# Changing a nanobody against a TOBE domain-containing protein

The target is a TOBE domain-containing protein from Nitrospiraceae.

Target sequence: MISAQNQVKGRITNIQSGEAMSLVTIQAGDHTVVSAVTNHGVKGLALKANDSVTAVVKSTEAMLIKDGGAQIKISARNLFKGQVESIDKGEAMGFVKVSAGSLHLGAAITRQSLDEMQLAAGTPVTVAIKATEVMLIKE

Starting nanobody, numbered sequentially rather than by an antibody scheme: QVQLQESGGGLVQPGGSLRLSCAASGSTFSVYAIGWYRQPPGKQREWVATINDDGDIVYADSVKGRFAISRDNAKNTVYLQMNDLKPEDTAVYYCNAQDFYGQSWGQGTQVTVSS

Predicted starting complex, target first:
């Protein structure tokens, strides 16, 4: 089964405002998810602490880091350490489902990357998602 | 770099109360969102409550109405008042500070609720 989007429900715990963008922090179970939202978006959706929201991330925007990447510094703010749950291989793309504590996340990667990384069920991985790729739906 | 130290844990009977403290040292405590987390025996760590730098507070449903988080920026301290304690509240309690640059964790304090 292939999912085009990851949906993670949670509550806003903090909004850090910058000049044009704000960082919105969401508590989703035992994980923190960070979304970069324009200030217009924050005002337009009237986002505030304690709001219930859904964080939405396309599976194509989720990257996988195979275990051993502790020496890699990466600018993505969302890092979810887990393990490969399942793999659905296509000709051009592979869909990798990752179990990270209470989160179940899908990453769509190229078939070449899937093969080169030698991923299998149980392989430790980290899902990396940029805060700018996290969209919010106010519930 | 902020360093965090929890205190106030201990053994308490069901229905009792404890107040945990999270003392911060290092630079600018007032800019951090501070959270409490707990790890029950044999289980994964779970979120309890968060207070941000503006004083906004969010609680996990399991503790709402029983726990109260507060901060005293002059003392660089966040408190967790825990009332009506239940055996399932038994855990190591950790505080966590989060800003733009990352997270810092304390070492934890044990809370045991047992008759």
């Amino acid at each position: 089964m292939i999912s085009a989007q990851n949906q993670v429900k949670g509550r806003i715990t903090n909004i850090q405002s910058g000049e044009a963008m704000s960082l919105v922090t969401i508590q989703a179970g035992d994980h923190t998810v960070v979304s970069a939202v324009t200030n217009h978006g924050v005002k337009g959706l009237a986002l505030k602490a304690n709001d219930s929201v859904t964080a939405v991330v396309k599976s194509t925007e989720a990257m996988l880091i195979k275990d051993g990447g502790a020496q890699i510094k990466i600018s993505a703010r969302n890092l979810f350490k887990g393990q490969v749950e399942s793999i659905d291989k296509g000709e051009a793309m592979g869909f990798v489902k990752v179990s990270a504590g209470s989160l179940h996340l899908g990453a769509a990667i190229t078939r070449q990357s899937l093969d080169e990384m030698q991923l299998a069920a149980g392989t430790p991985v980290t899902v990396a998602i940029k805060a700018t790729e996290v969209m919010l739906i106010k519930e | 770099q902020v360093q965090l130290q929890e205190s106030g844990g201990g053994l308490v009977q069901p229905g009792g109360s404890l107040r945990l403290s999270c003392a911060a040292s290092g630079s600018t405590f007032s800019v951090y969102a501070i959270g409490w987390y707990r790890q029950p025996p044999g289980k994964q760590r779970e979120w309890v409550a968060t207070i941000n730098d503006d004083g906004d507070i969010v609680y996990a449903d399991s503790v709402k109405g029983r726990f109260a988080i507060s901060r005293d920026n002059a003392k660089n301290t966040v408190y967790l008042q825990m009332n009506d304690l239940k055996p399932e509240d038994t855990a190591v309690y950790y505080c966590n500070a989060q800003d733009f640059y990352g997270q810092s964790w304390g070492q934890g304090t044990q809370v045991t609720v047992s008759s």

All structures and binding effects here are computed, not measured, and may be mistaken.

## 1. D56L and F100S

The predicted binding call for D56L with F100S is a large loss. In the starting binder, D56 in CDR2 rests against the target's A49, and F100 in CDR3 lies on the target's Q16 and L23. The variant has no reliable placement. Serine gives up a broad hydrophobic surface and leucine removes a charge, so either could be responsible. The starting sequence remains the working design.

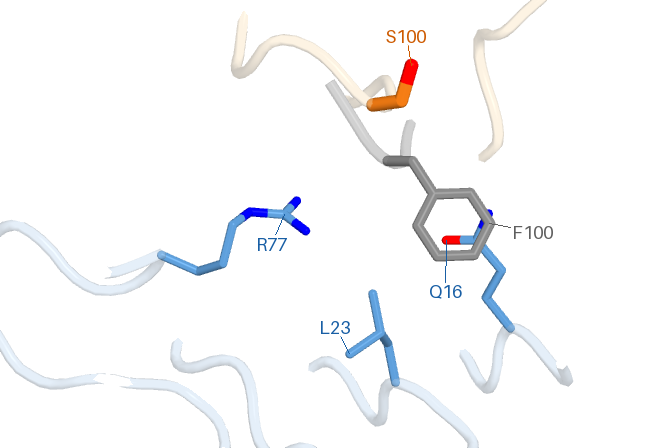
F100S near target Q16, L23 and R77, with the old side chain gray, the new one orange and target residues blue. Each close-up shows one of several predicted models, with close polar atoms joined by dashes; the text counts only contacts that most of the models share.

## 2. N52H and Q103Y

Together, N52H and Q103Y sharply decrease the binder's predicted affinity. N52 in CDR2 sits against the target's N14 and hydrogen bonds to it, while Q103 in CDR3 only grazes the target's T32. With both replaced, the binding position is uncertain. A histidine ring may be unable to reproduce the asparagine's bond, though the tyrosine could also contribute. Neither is kept.

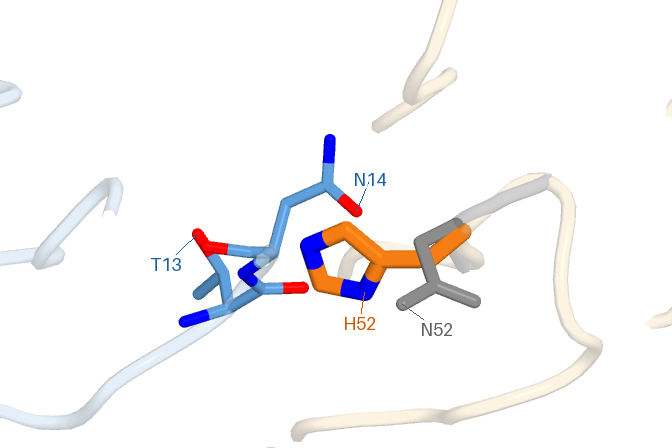
N52H laid onto the earlier design's pose, with target T13 and N14.

## 3. I34M

If I34M is made, binding is predicted to be poorer. I34 in CDR1 makes no lasting contact with the target, so the contacts don't explain why this variant cannot be placed reliably. This position usually points into a nanobody's core, and a flexible methionine might support the binding loops less well. I34 stays.

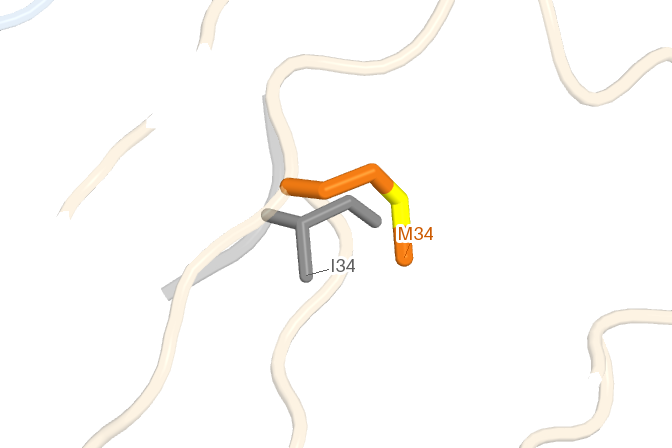
I34M, with no target residue close enough to be drawn.

## 4. S30G and D53S

With S30G and D53S, the binder's modelled hold on the target is tighter. Position 30 in CDR1 has no stable contact before or after. D53 in CDR2 brushes the target's N14, and serine loses even that. Elsewhere, the binder's Q98 now meets the target's T32.

The benefit may be indirect, from a more flexible CDR1 or the removal of a negative charge beside N52, but the two changes cannot be separated. Both enter the working design.

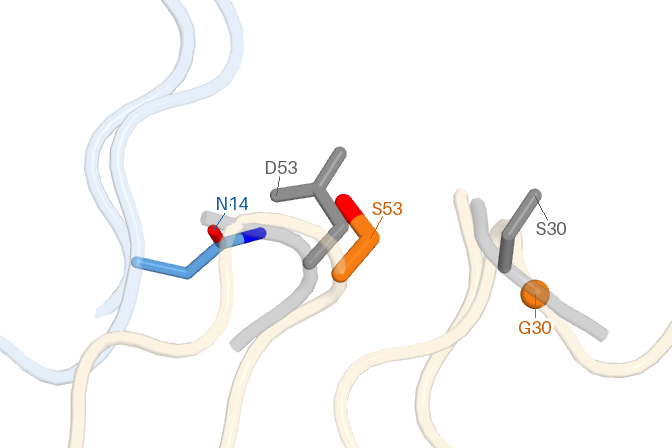
D53S and S30G, with target N14.

## 5. T50L

If this binder is edited by T50L, it is expected to bind much less strongly. T50 in CDR2 lies against T13, on a strand of the target, and the leucine variant finds no dependable binding position. Leucine is larger and lacks threonine's hydroxyl, so I suspect it crowds a close fit against the strand. T50 is retained.

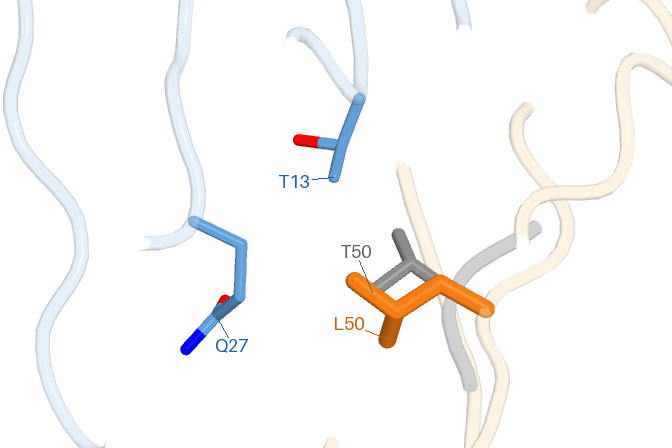
T50L, with target T13 and Q27.

## 6. F100M and Y101L

For F100M with Y101L, the model expects binding to hold roughly steady. In the working design, F100 touches the target's L23. Methionine reaches both L23 and Q16, and its backbone hydrogen bonds to the target's R77. The neighboring CDR3 position, 101, only skims R77 as either tyrosine or leucine.

Neither aromatic ring seems essential when a sizeable hydrophobic side chain replaces it. The extra contacts bring no clear advantage, so the working design is unchanged.

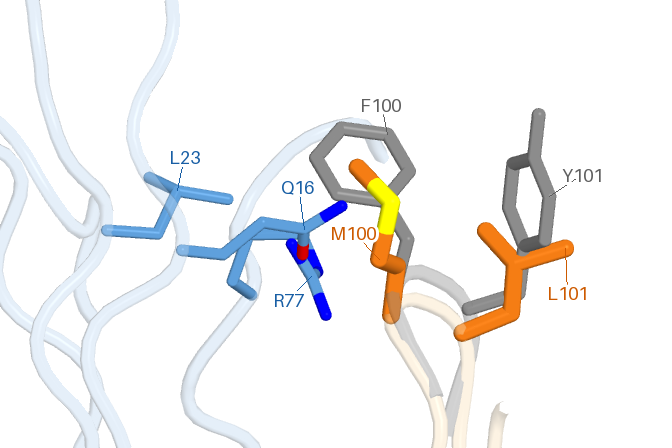
F100M and Y101L, with target Q16, L23 and R77.

## 7. A33R and N52L

The computed call for A33R with N52L is a large loss of binding. A33 in CDR1 lightly touches the target's N14, the same residue that the binder's N52 hydrogen bonds to. The variant does not settle convincingly on the target. Leucine's side chain cannot make that bond, and arginine adds considerable bulk beside it. Either or both may be at fault, and both are dropped.

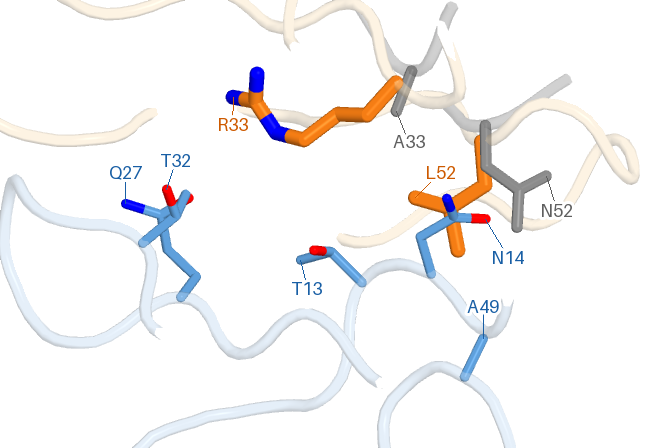
N52L and A33R laid onto the earlier design's pose, with target T13, N14, Q27, T32 and A49.

## 8. A33S and N52S

Within the binder, A33S and N52S greatly decrease predicted affinity. The same two positions facing the target's N14 now carry small polar side chains, yet the complex is again uncertain. Crowding is an unlikely explanation this time. Serine at 52 may be too short to stand in for asparagine, although A33S could share the blame. A33 and N52 stay.

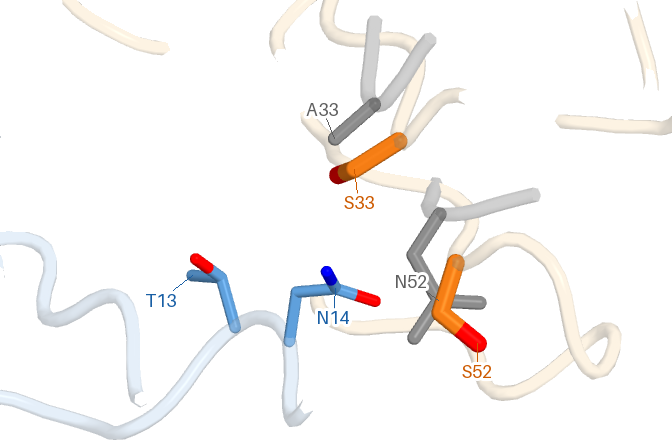
N52S and A33S, with target T13 and N14.

## 9. D54K

If D54K is made, modelled binding is far better. D54 in CDR2 has no consistent contact with the target, whereas lysine hydrogen bonds to the backbone of the target's I15. The binder's N52 also gains a hydrogen bond to the backbone of the target's T13.

Lysine is long and can donate a hydrogen bond to a backbone carbonyl, which a charged aspartate cannot do. It plausibly secures CDR2 along this strand, and reversing the charge may help too. K54 joins the working design.

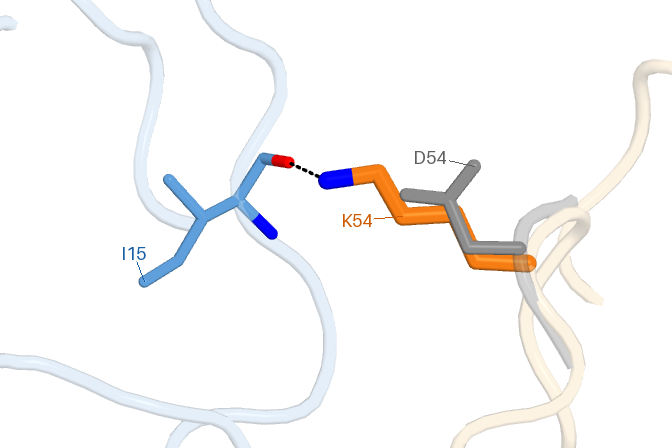
D54K, with target I15.

## 10. N52H and Y59W

With N52H and Y59W, the predicted hold on the target is much looser. The binder's N52 now bonds to both the target's N14 and its T13 backbone, and Y59 in CDR2 uses its own backbone to bond to the target's R11. The variant has no trustworthy placement.

Tryptophan could in principle keep a backbone bond, so histidine is the likelier culprit, though it is not tested alone. Neither change is carried forward.

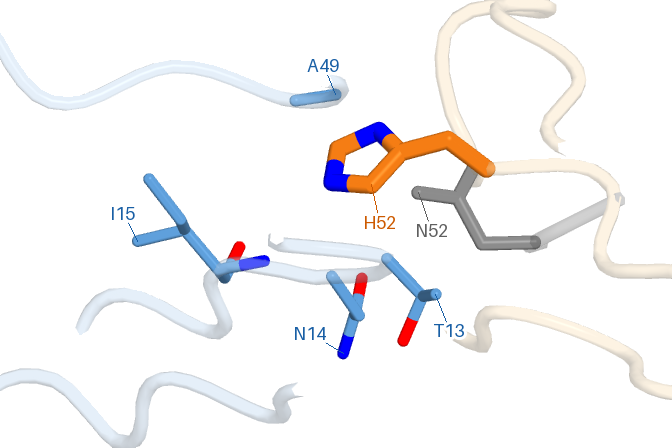
N52H, with target T13, N14, I15 and A49.

## 11. F100L

Edited by F100L, the binder is predicted to bind about as strongly as before. At this stage, F100 contributes a backbone hydrogen bond to the target's R77. Leucine instead nestles against the target's L23, a natural hydrophobic partner. As with methionine, this CDR3 position seems able to trade one contact for another with little consequence. The working design keeps F100.

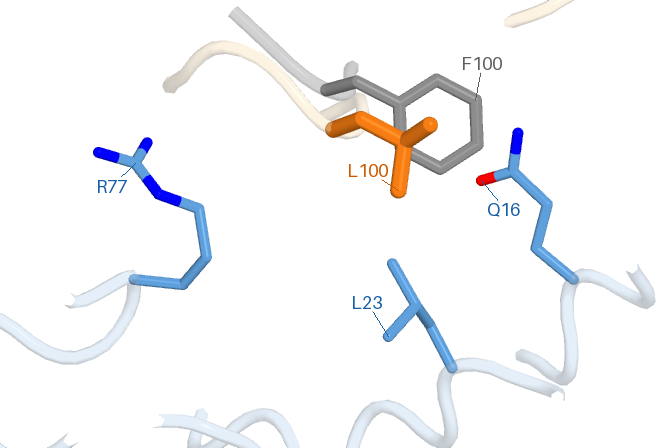
F100L, with target Q16, L23 and R77.

## 12. N52Y and D56V

For N52Y with D56V, the model expects binding to fall steeply. These CDR2 changes replace the asparagine bonded to the target's T13 and N14 and the aspartate resting on its A49, and no credible complex emerges. Tyrosine is probably too bulky for the asparagine's place. Valine's effect is unclear, since position 56 has only been changed alongside something else. Both are discarded.

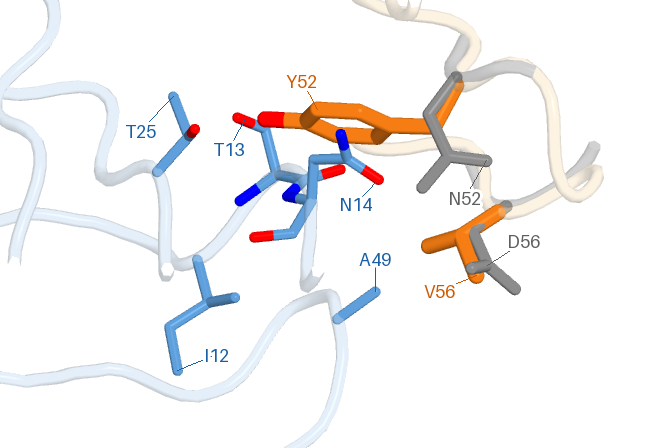
N52Y and D56V laid onto the earlier design's pose, with target I12, T13, N14, T25 and A49.

## 13. V58Q

The predicted call for V58Q is a large loss of binding. V58 in CDR2 tucks against the target's R11, T13 and N50, and with glutamine the binding position is unresolved. Those target residues are polar, but their carbon atoms can still form a snug seat for a compact hydrophobic group. A longer, polar side chain probably fits it badly. V58 stays.

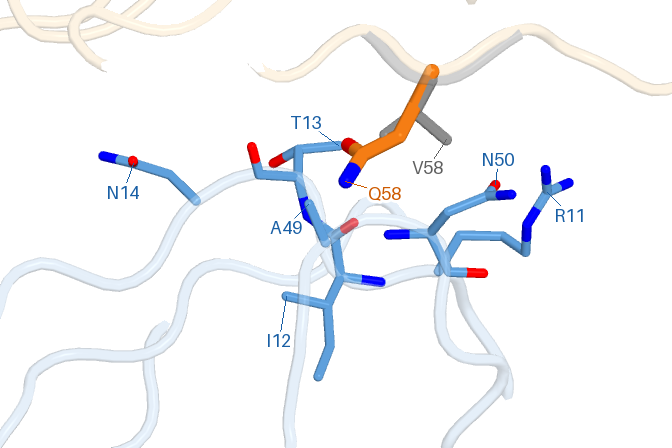
V58Q laid onto the earlier design's pose, with target R11, I12, T13, N14, A49 and N50.

## 14. N52Q

The N52Q change markedly decreases the binder's computed affinity. Glutamine keeps the amide group and adds just one methylene, yet the variant cannot be positioned with any certainty. Because this change comes alone, it is the clearest evidence that the bonds to the target's T13 backbone and N14 need an amide at exactly asparagine's reach. That reading fits the histidine, leucine, serine and tyrosine variants as well. N52 is kept.

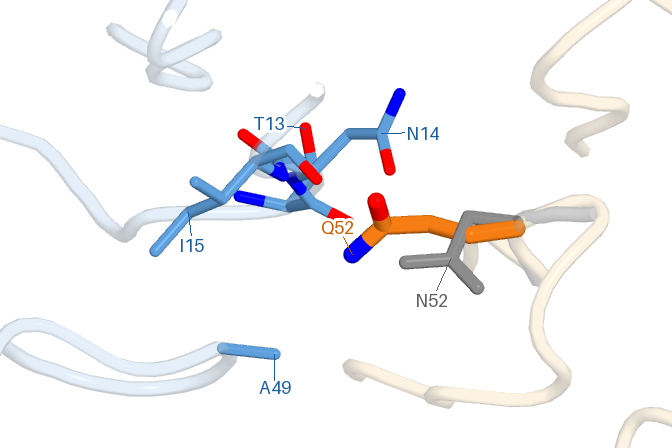
N52Q laid onto the earlier design's pose, with target T13, N14, I15 and A49.

## 15. F29S and Q103H

If F29S and Q103H are made, binding is predicted to be better. Position 29 in CDR1 has no persistent target contact with either side chain. Q103 has none in the working design either, but histidine lies against the target's T32 and hydrogen bonds to it.

A compact polar ring suits threonine, which offers both a methyl group and a hydroxyl. That makes Q103H the more obvious explanation, but F29S could act through the shape of CDR1. Both are carried forward.

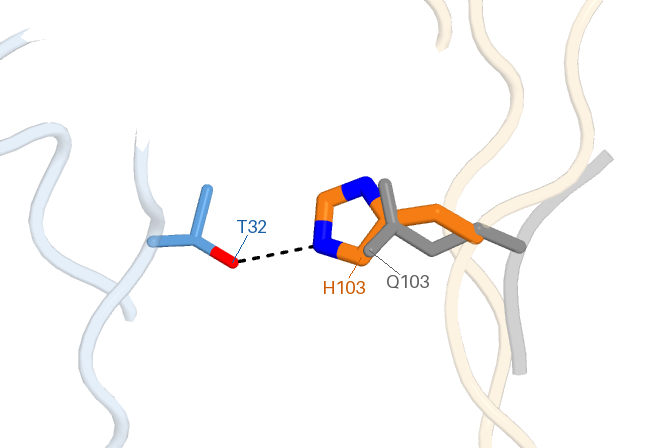
Q103H, with target T32.

## The final design

The best design combines F29S, S30G, D53S, D54K and Q103H. It is predicted to bind far better than the starting nanobody, with a confidently modelled interface.

Final sequence: QVQLQESGGGLVQPGGSLRLSCAASGSTSGVYAIGWYRQPPGKQREWVATINSKGDIVYADSVKGRFAISRDNAKNTVYLQMNDLKPEDTAVYYCNAQDFYGHSWGQGTQVTVSS

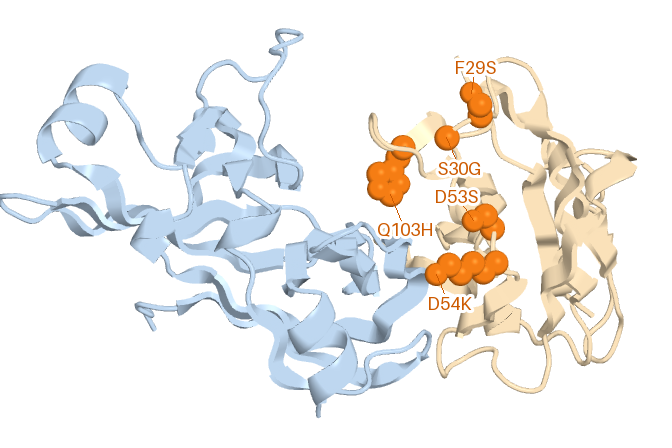
The final complex, with the target pale blue, the binder pale orange and side chains that differ from the start as orange spheres.

## What this target wants

The predictions favor a CDR2 fitted closely along the target's strand from R11 to I15. That means asparagine at binder position 52, a long hydrogen bond donor such as lysine at 54, and compact side chains at 50 and 58, here threonine and valine. The binder's Y59 backbone and a salt bridge from its D61 engage the target's R11. Framework residues Y37 and W47 meet the target's Q27, though neither was varied.

In CDR3, the predictions accept phenylalanine, leucine or methionine at 100, near the target's Q16 and L23. They appear to favor histidine at 103, against the target's T32, although it arrived together with F29S.

They argue against replacing the binder's N52, even with glutamine, and against leucine at 50, glutamine at 58 or methionine at 34. Changes at binder positions 33, 56 and 59 appear only in losing pairs, so those remain open questions.